# Shaping a two-helix minibinder against a bacterial thioesterase domain

The target is a thioesterase domain-containing protein from Pseudomonadota: MAVESCENRHARLRLDVDHTHLSPGGTVSRPTMMLLADTAVYAAILSTMGAVVLSVTTNLNINFLRKPEPHRSLFGESKLMKVGKRLIVGKVIIYSEHDQEPVAHATCKYSIPPEPISSQDRC

The starting binder has 64 residues: GDDKWEKVEKIMLKNFREYTKTAAKELKKKAKKKTKEELIKEVVKQLEKAFDKAMKKFKKALNQ

Predicted complex (target, then binder):
Amino acid sequence: MAVESCENRHARLRLDVDHTHLSPGGTVSRPTMMLLADTAVYAAILSTMGAVVLSVTTNLNINFLRKPEPHRSLFGESKLMKVGKRLIVGKVIIYSEHDQEPVAHATCKYSIPPEPISSQDRC
Amino acid sequence: GDDKWEKVEKIMLKNFREYTKTAAKELKKKAKKKTKEELIKEVVKQLEKAFDKAMKKFKKALNQ
């Protein structure tokens, strides 16, 4: 998996699909697409917030819309919809190479725990 | 629930979060010594490693 870009609340990831990403039936596995979505939101968070991220994924909601062709690359394209002090909400669209229609759509919520007072930087 | 896929899914997310926690800790140490571009490259490398490690553990869980 490669991060093609991550900047300003957006990220784009590419997964070159191999047999490790396939279910026994030869389709791209649901866990592969779920992890791609989660990673794409996390990349957008890190690129936007830097080293502050100690978040834990609290909710991943994914809708599988179409089956991707197993020999094509998948793309996870994320956008942060809300960046709050305690909550980050992101969305991801997964699409297959050469296909304009999404193969999956996901939403992610990240909880940011209260930071201890010991390292606060206000420069 | 009672599905093999739900168990494997939880394992992957747990492993991903463990790797991202470790990466965040190291980034805090390095932030004072690195440019923004260097930090982004480090983040990208850690995310790519975290994804690969989680997929390897997923594959192992399927082969049990």

The site is mostly helical. The binder's first helix lies along target P31, M34, L35, D38, T39 and Y42, a largely nonpolar stretch with an acid in its middle. Its second helix shares that surface and reaches target V3 and L46 at one end, and target T20 and H21 at the other.

Nothing here has been made or assayed; structures and outcomes alike are computed.

## Variant 1

The binder takes A to Q at position 31, I to R at 40 and V to A at 44. A31 has no steady contact, I40 grazes target C6, and V44 rests on target V3.

Against the starting design, these replacements are predicted to give a better binder, and they are kept. Q31 hydrogen-bonds to the backbone of target A51, R40 lies against target C6 and forms a salt bridge with target E7, and A44 still reaches target V3. Either new polar link could contribute.

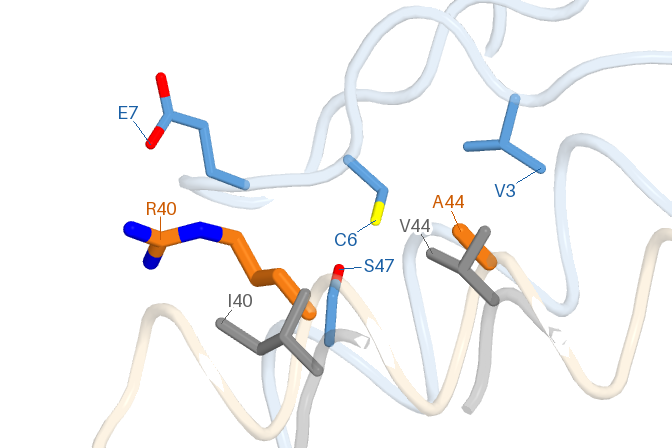
I to R at 40 and V to A at 44, with old side chains gray, new ones orange, and target V3, C6, E7 and S47 blue. Throughout, dashed lines are the polar contacts of just the one model drawn; the description keeps to bonds found in a majority of the models.

## Variant 2

E to Q at position 9 removes a charge beside target P31.

If tested, it should come out level with the best design so far, so E9 stays. Q9 leans on target M34 instead, and the charge seems dispensable.

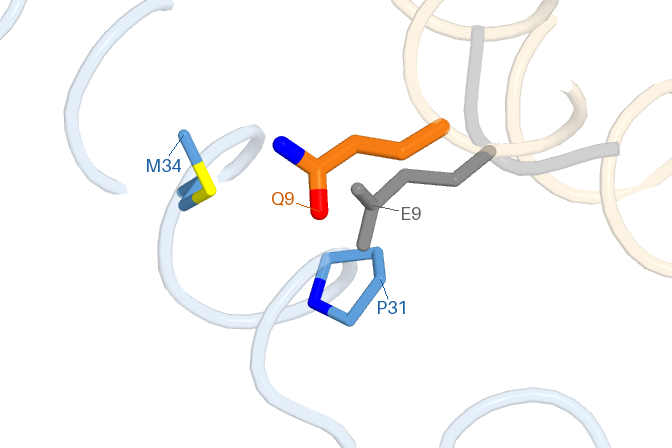
E to Q at 9, with target P31 and M34.

## Variant 3

The second helix takes L to F at position 39 and V to I at 43. L39 has no lasting contact, while V43 touches target L46.

The change helps predicted binding, and both replacements carry forward. F39 reaches target G50, and I43 spans target C6, L46 and S47. The larger nonpolar side chains probably fill this end of the site more completely.

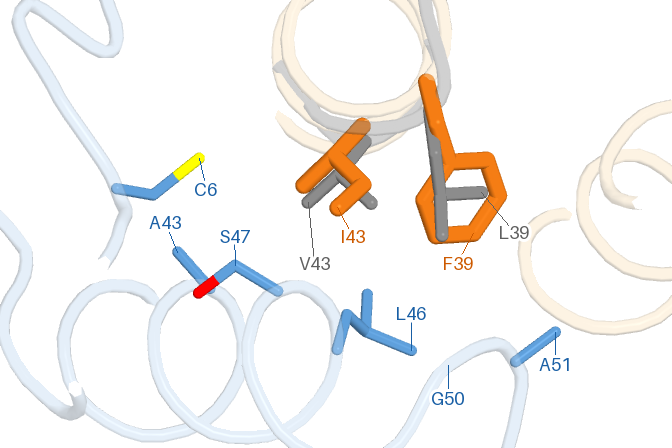
V to I at 43 and L to F at 39, with target C6, L46, S47 and G50.

## Variant 4

This variant combines M to A at position 12, L to M at 13 and I to V at 43. M12 covers target P31 and L35, L13 meets target D38 and L60, and I43 spans target C6, L46 and S47.

The takeaway is that predicted binding holds steady, and nothing is adopted. A12 and V43 reach less of the target, while M13 settles on target M34 and L35. Gains and losses may cancel.

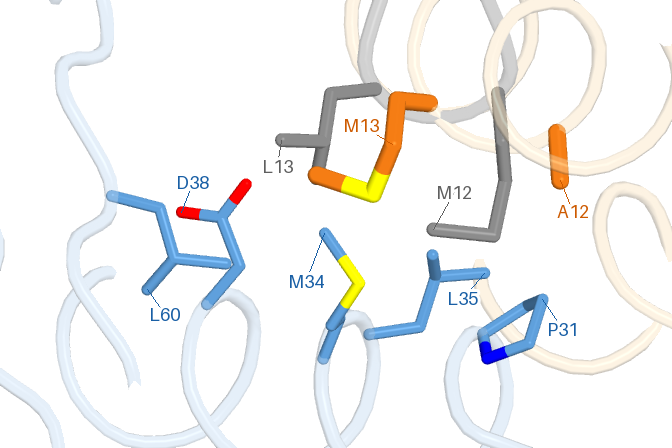
L to M at 13 and M to A at 12, with target P31, M34, L35 and D38.

## Variant 5

The replacements are L to F at position 27, I to V at 43 and E to D at 48. L27 and I43 both touch target L46. E48 lies against target M1 and A2 and hydrogen-bonds to the backbone of target V3.

As modelled, the set appears to compromise binding and is dropped. F27 shifts to target A51, V43 keeps only target L46, and the shorter D48 bonds to the backbone of target M1. Binder L47 also loses target L46, so thinner packing there is a plausible cause.

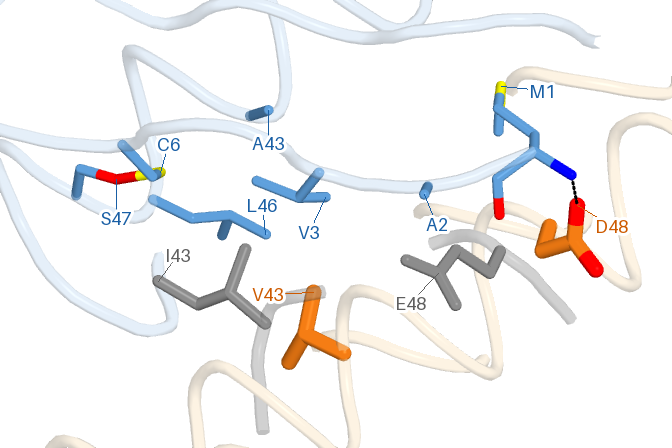
I to V at 43 and E to D at 48, with target M1, V3, C6 and L46.

## Variant 6

Here the binder takes R to H at position 17, R to K at 40 and F to Y at 58. R17 pairs with target D38 and hydrogen-bonds to target T58, R40 pairs with target E7, and F58 rests on target P31.

Against the best design so far, binding is predicted to be unchanged, and the set is not kept. H17 hydrogen-bonds to target D38, K40 retains the salt bridge, and Y58 stays on the proline. Each seems to cover its predecessor's main role.

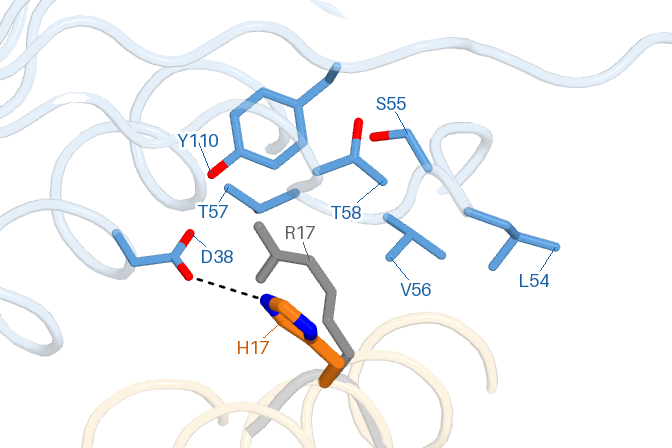
R to H at 17, with target D38, L54, T58 and Y110.

## Variant 7

K to E at position 21 comes with R to N at 40 and L to I at 47. K21 touches target V53, R40 pairs with target E7, and L47 sits among target T39, Y42, A43 and L46.

In a test, this variant would be expected to fall behind the best design so far, which stays. E21 only brushes target V53, N40 loses the salt bridge, and I47 trades target T39 for target V3. Binder R17 also parts from target D38. The lost charge pairs may matter, but no replacement is isolated.

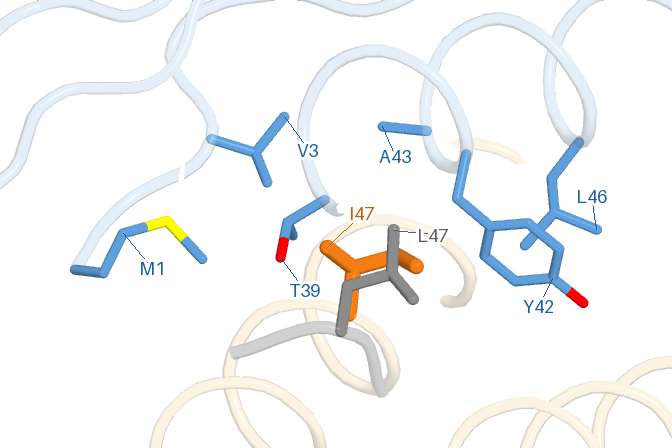
L to I at 47, with target V3, T39, Y42, A43 and L46.

## Variant 8

The first helix takes M to Y at position 12, L to S at 27 and Q to V at 31. M12 covers target P31 and L35, L27 touches target L46, and Q31 bonds to the backbone of target A51.

The change badly hurts predicted binding and is discarded. Y12 finds a hydrogen bond to the backbone of target M34, but neither S27 nor V31 holds a contact. Serine is small and valine's side chain cannot hydrogen-bond, so this end of the helix probably loosens. The bulky tyrosine may add to the cost.

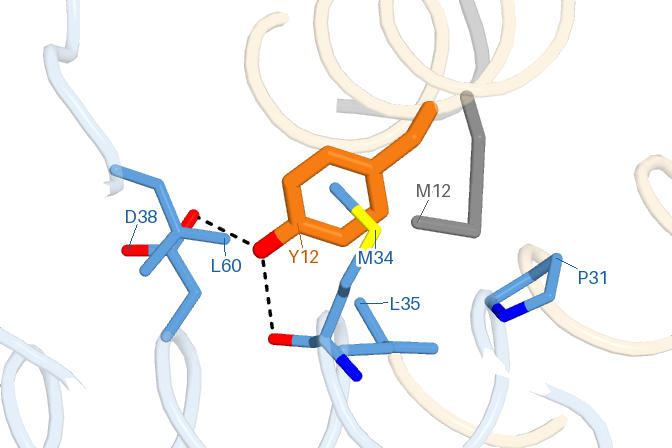
M to Y at 12, with target P31, M34 and L35.

## Variant 9

The replacements are T to K at position 20 and E to K at 48. T20 touches target Y42, and E48 contacts target M1, A2 and V3.

By computation, the pair appears to boost binding and is carried forward. K20 keeps target Y42, hydrogen-bonds to target T57 and Y110, and takes over the salt bridge to target D38 from binder R17. K48 merely skims target M1. The contacts suggest K20 as the cause, but either replacement could be responsible.

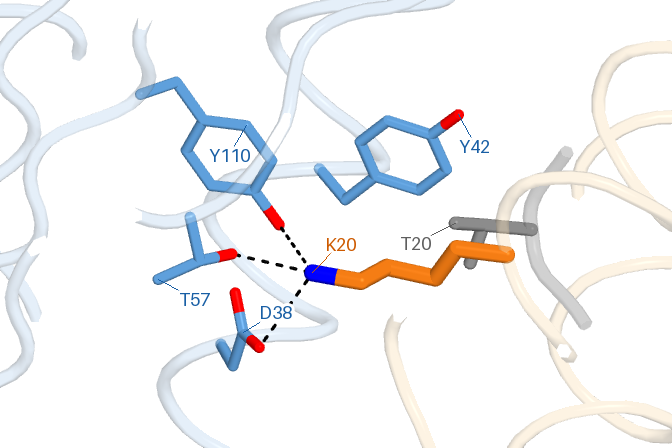
T to K at 20, with target D38, Y42, T57 and Y110.

## Variant 10

W to Y at position 5 accompanies K to T at 20. W5 rests on target P31, and K20 holds the polar network around target D38.

If tested, this variant should match the best design so far, so W5 and K20 remain. Y5 still covers the proline, T20 keeps only target Y42, and binder R17 regains target D38. The two basic residues may stand in for each other, which cautions against crediting K20 alone for variant 9.

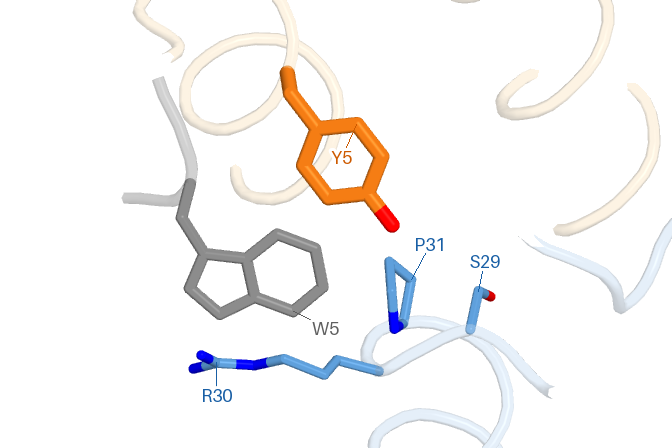
W to Y at 5, with the old binder laid onto the new pose beside target S29, R30 and P31.

## Variant 11

The second helix takes R to P at position 40 and L to E at 47. R40 engages target C6 and E7, while L47 nestles among target T39, Y42, A43 and L46.

The takeaway is that predicted binding deteriorates sharply, and neither is kept. No reliable bound arrangement emerges, so there are no new contacts to read. Proline tends to disrupt helices, and burying glutamate in a nonpolar patch is costly; either could explain the result.

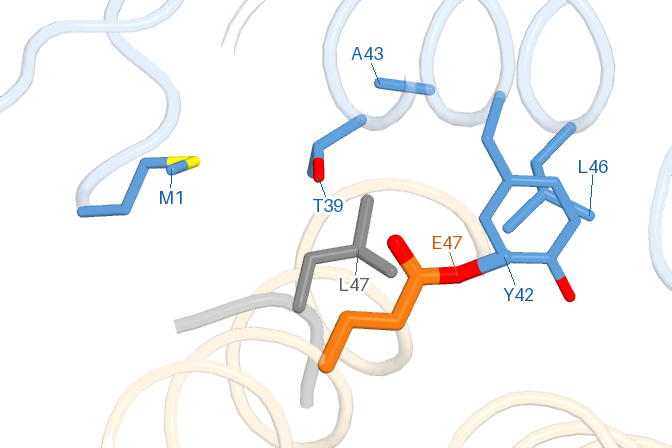
L to E at 47, with target T39, Y42, A43 and L46.

## Variant 12

L to M at position 13 now comes alone. At this stage L13 only grazes target L60.

In the model, it appears to strengthen binding, and M13 is kept. It lies against target M34 and D38, probably because an unbranched, flexible chain reaches them more easily. In variant 4, the accompanying replacements or the different background may have hidden this benefit.

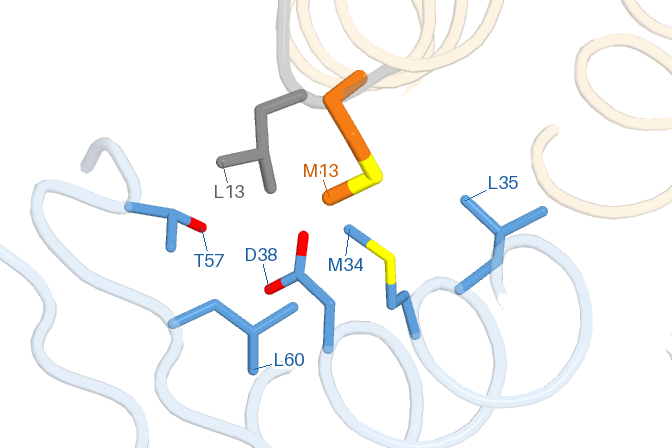
L to M at 13, with target M34, D38 and L60.

## Variant 13

This variant pairs F to R at position 16 with R to Q at 17. F16 covers target L35, D38 and T39, and R17 touches target V56.

Against the best design so far, the pair is predicted to give a far poorer binder and is dropped. R16 gains a salt bridge with target D38 but leaves target L35 and T39, while Q17 stays on target V56. Binder K20 loses its hydrogen bonds to target T57 and Y110. The new charge pair apparently cannot repay these losses.

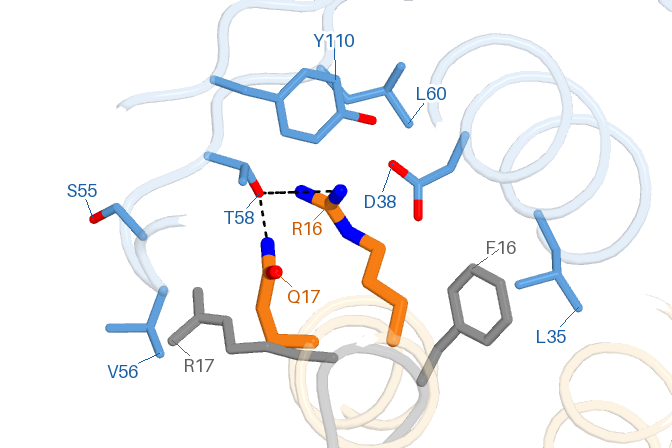
F to R at 16 and R to Q at 17, with target L35, D38, V56 and Y110.

## Variant 14

The replacements are M to I at position 12 and F to L at 58. Both old residues touch target P31, and M12 also meets target L35.

A test would be expected to place this level with the best design so far, which stands. I12 keeps target L35 and L58 keeps target P31, suggesting that other nonpolar shapes suffice here.

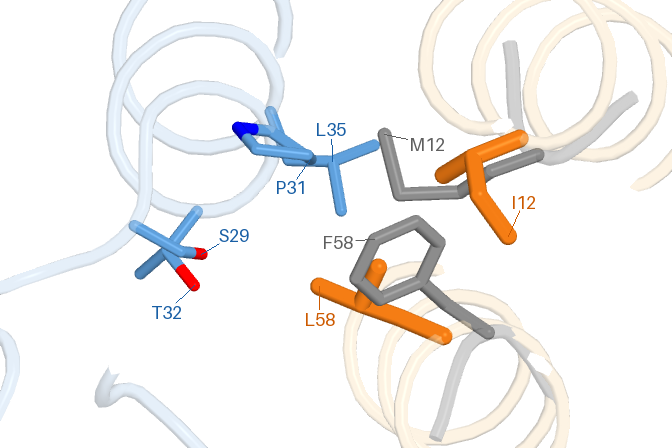
F to L at 58 and M to I at 12, with target P31 and L35.

## Variant 15

R to Q at position 17 is made alone, on a side chain touching target V56.

The change is neutral for predicted binding, and R17 stays. Q17 hydrogen-bonds to the backbone of target T57. Because glutamine is tolerated, the large loss in variant 13 most likely stems from arginine at 16.

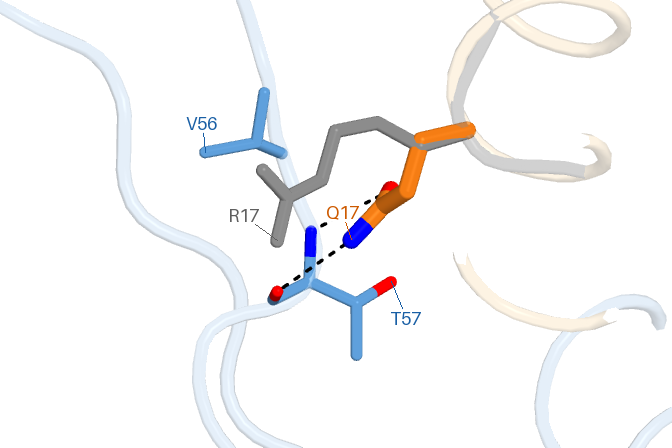
R to Q at 17, with target V56 and T57.

## Variant 16

The binder takes V to A at position 8, N to A at 15 and K to Q at 59. V8 and N15 make no consistent contact. K59 hydrogen-bonds to target H19 and touches target T20.

The takeaway is that predicted binding improves, and all three are kept. Q59 bonds to the backbone of target T20, while neither alanine engages the target. The contacts do not clearly explain the gain; alanine may stabilize the first helix.

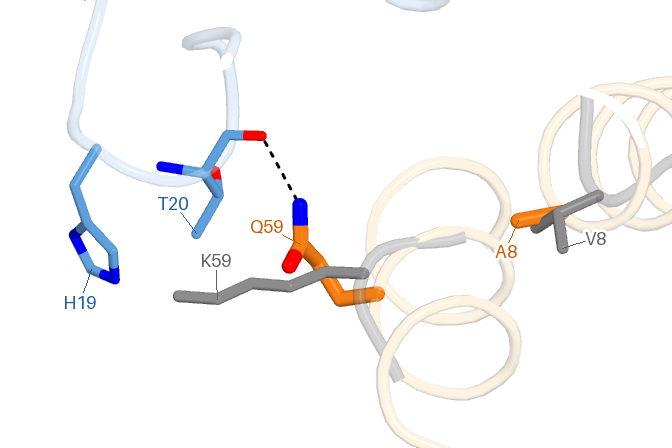
K to Q at 59 and V to A at 8, with target H19 and T20.

## Variant 17

D to K at position 3 comes with F to H at 16. D3 has no steady partner, and F16 covers target L35, D38 and T39.

As computed, the pair appears neutral and is not adopted. K3 stays free, while H16 keeps target L35 and hydrogen-bonds to target D38 and T39. A compact ring seems to fit where arginine does not.

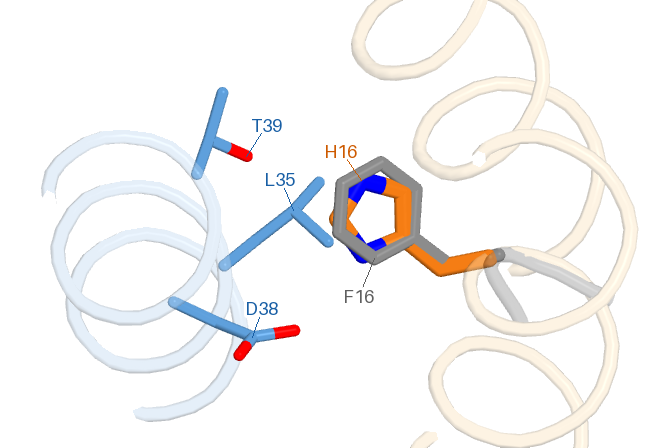
F to H at 16, with target L35, D38 and T39.

## What this target wants from a binder

The overall best is variant 16, which accumulates the replacements of variants 1, 3, 9, 12 and 16. It is predicted to bind far better than the start, with a confidently modelled interface.

Its sequence is: GDDKWEKAEKIMMKAFREYKKTAAKELKKKQKKKTKEEFRKEIAKQLKKAFDKAMKKFQKALNQ

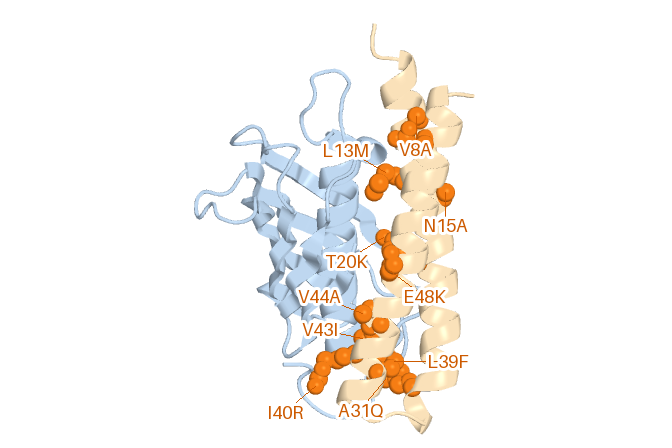
The whole final complex, with the target pale blue, the binder pale orange, and side chains that differ from the start as orange spheres.

The predictions favor a nonpolar center: a ring at binder position 16 over target L35 and T39, leucine at 47 against target Y42, A43 and L46, and the unvaried F51 and M55 beside target L35. Around target P31, binder positions 5, 12 and 58 accept more than one aromatic or aliphatic shape. Methionine is favored at 13, although its contacts do not persist in the final model. Toward target L46 and G50, the preferred combination is binder L27, F39 and I43.

Around that center, the predictions favor a basic residue at 40 for target E7, a basic or hydrogen-bonding partner for target D38 at 17 or 20, and glutamines at 31 and 59 that reach the target backbone. Most of these preferences come from grouped replacements, so their individual weight is uncertain. With the same caution, the predictions argue against arginine at 16, proline at 40 together with an acid at 47, and shortening the side chains at 27 and 31.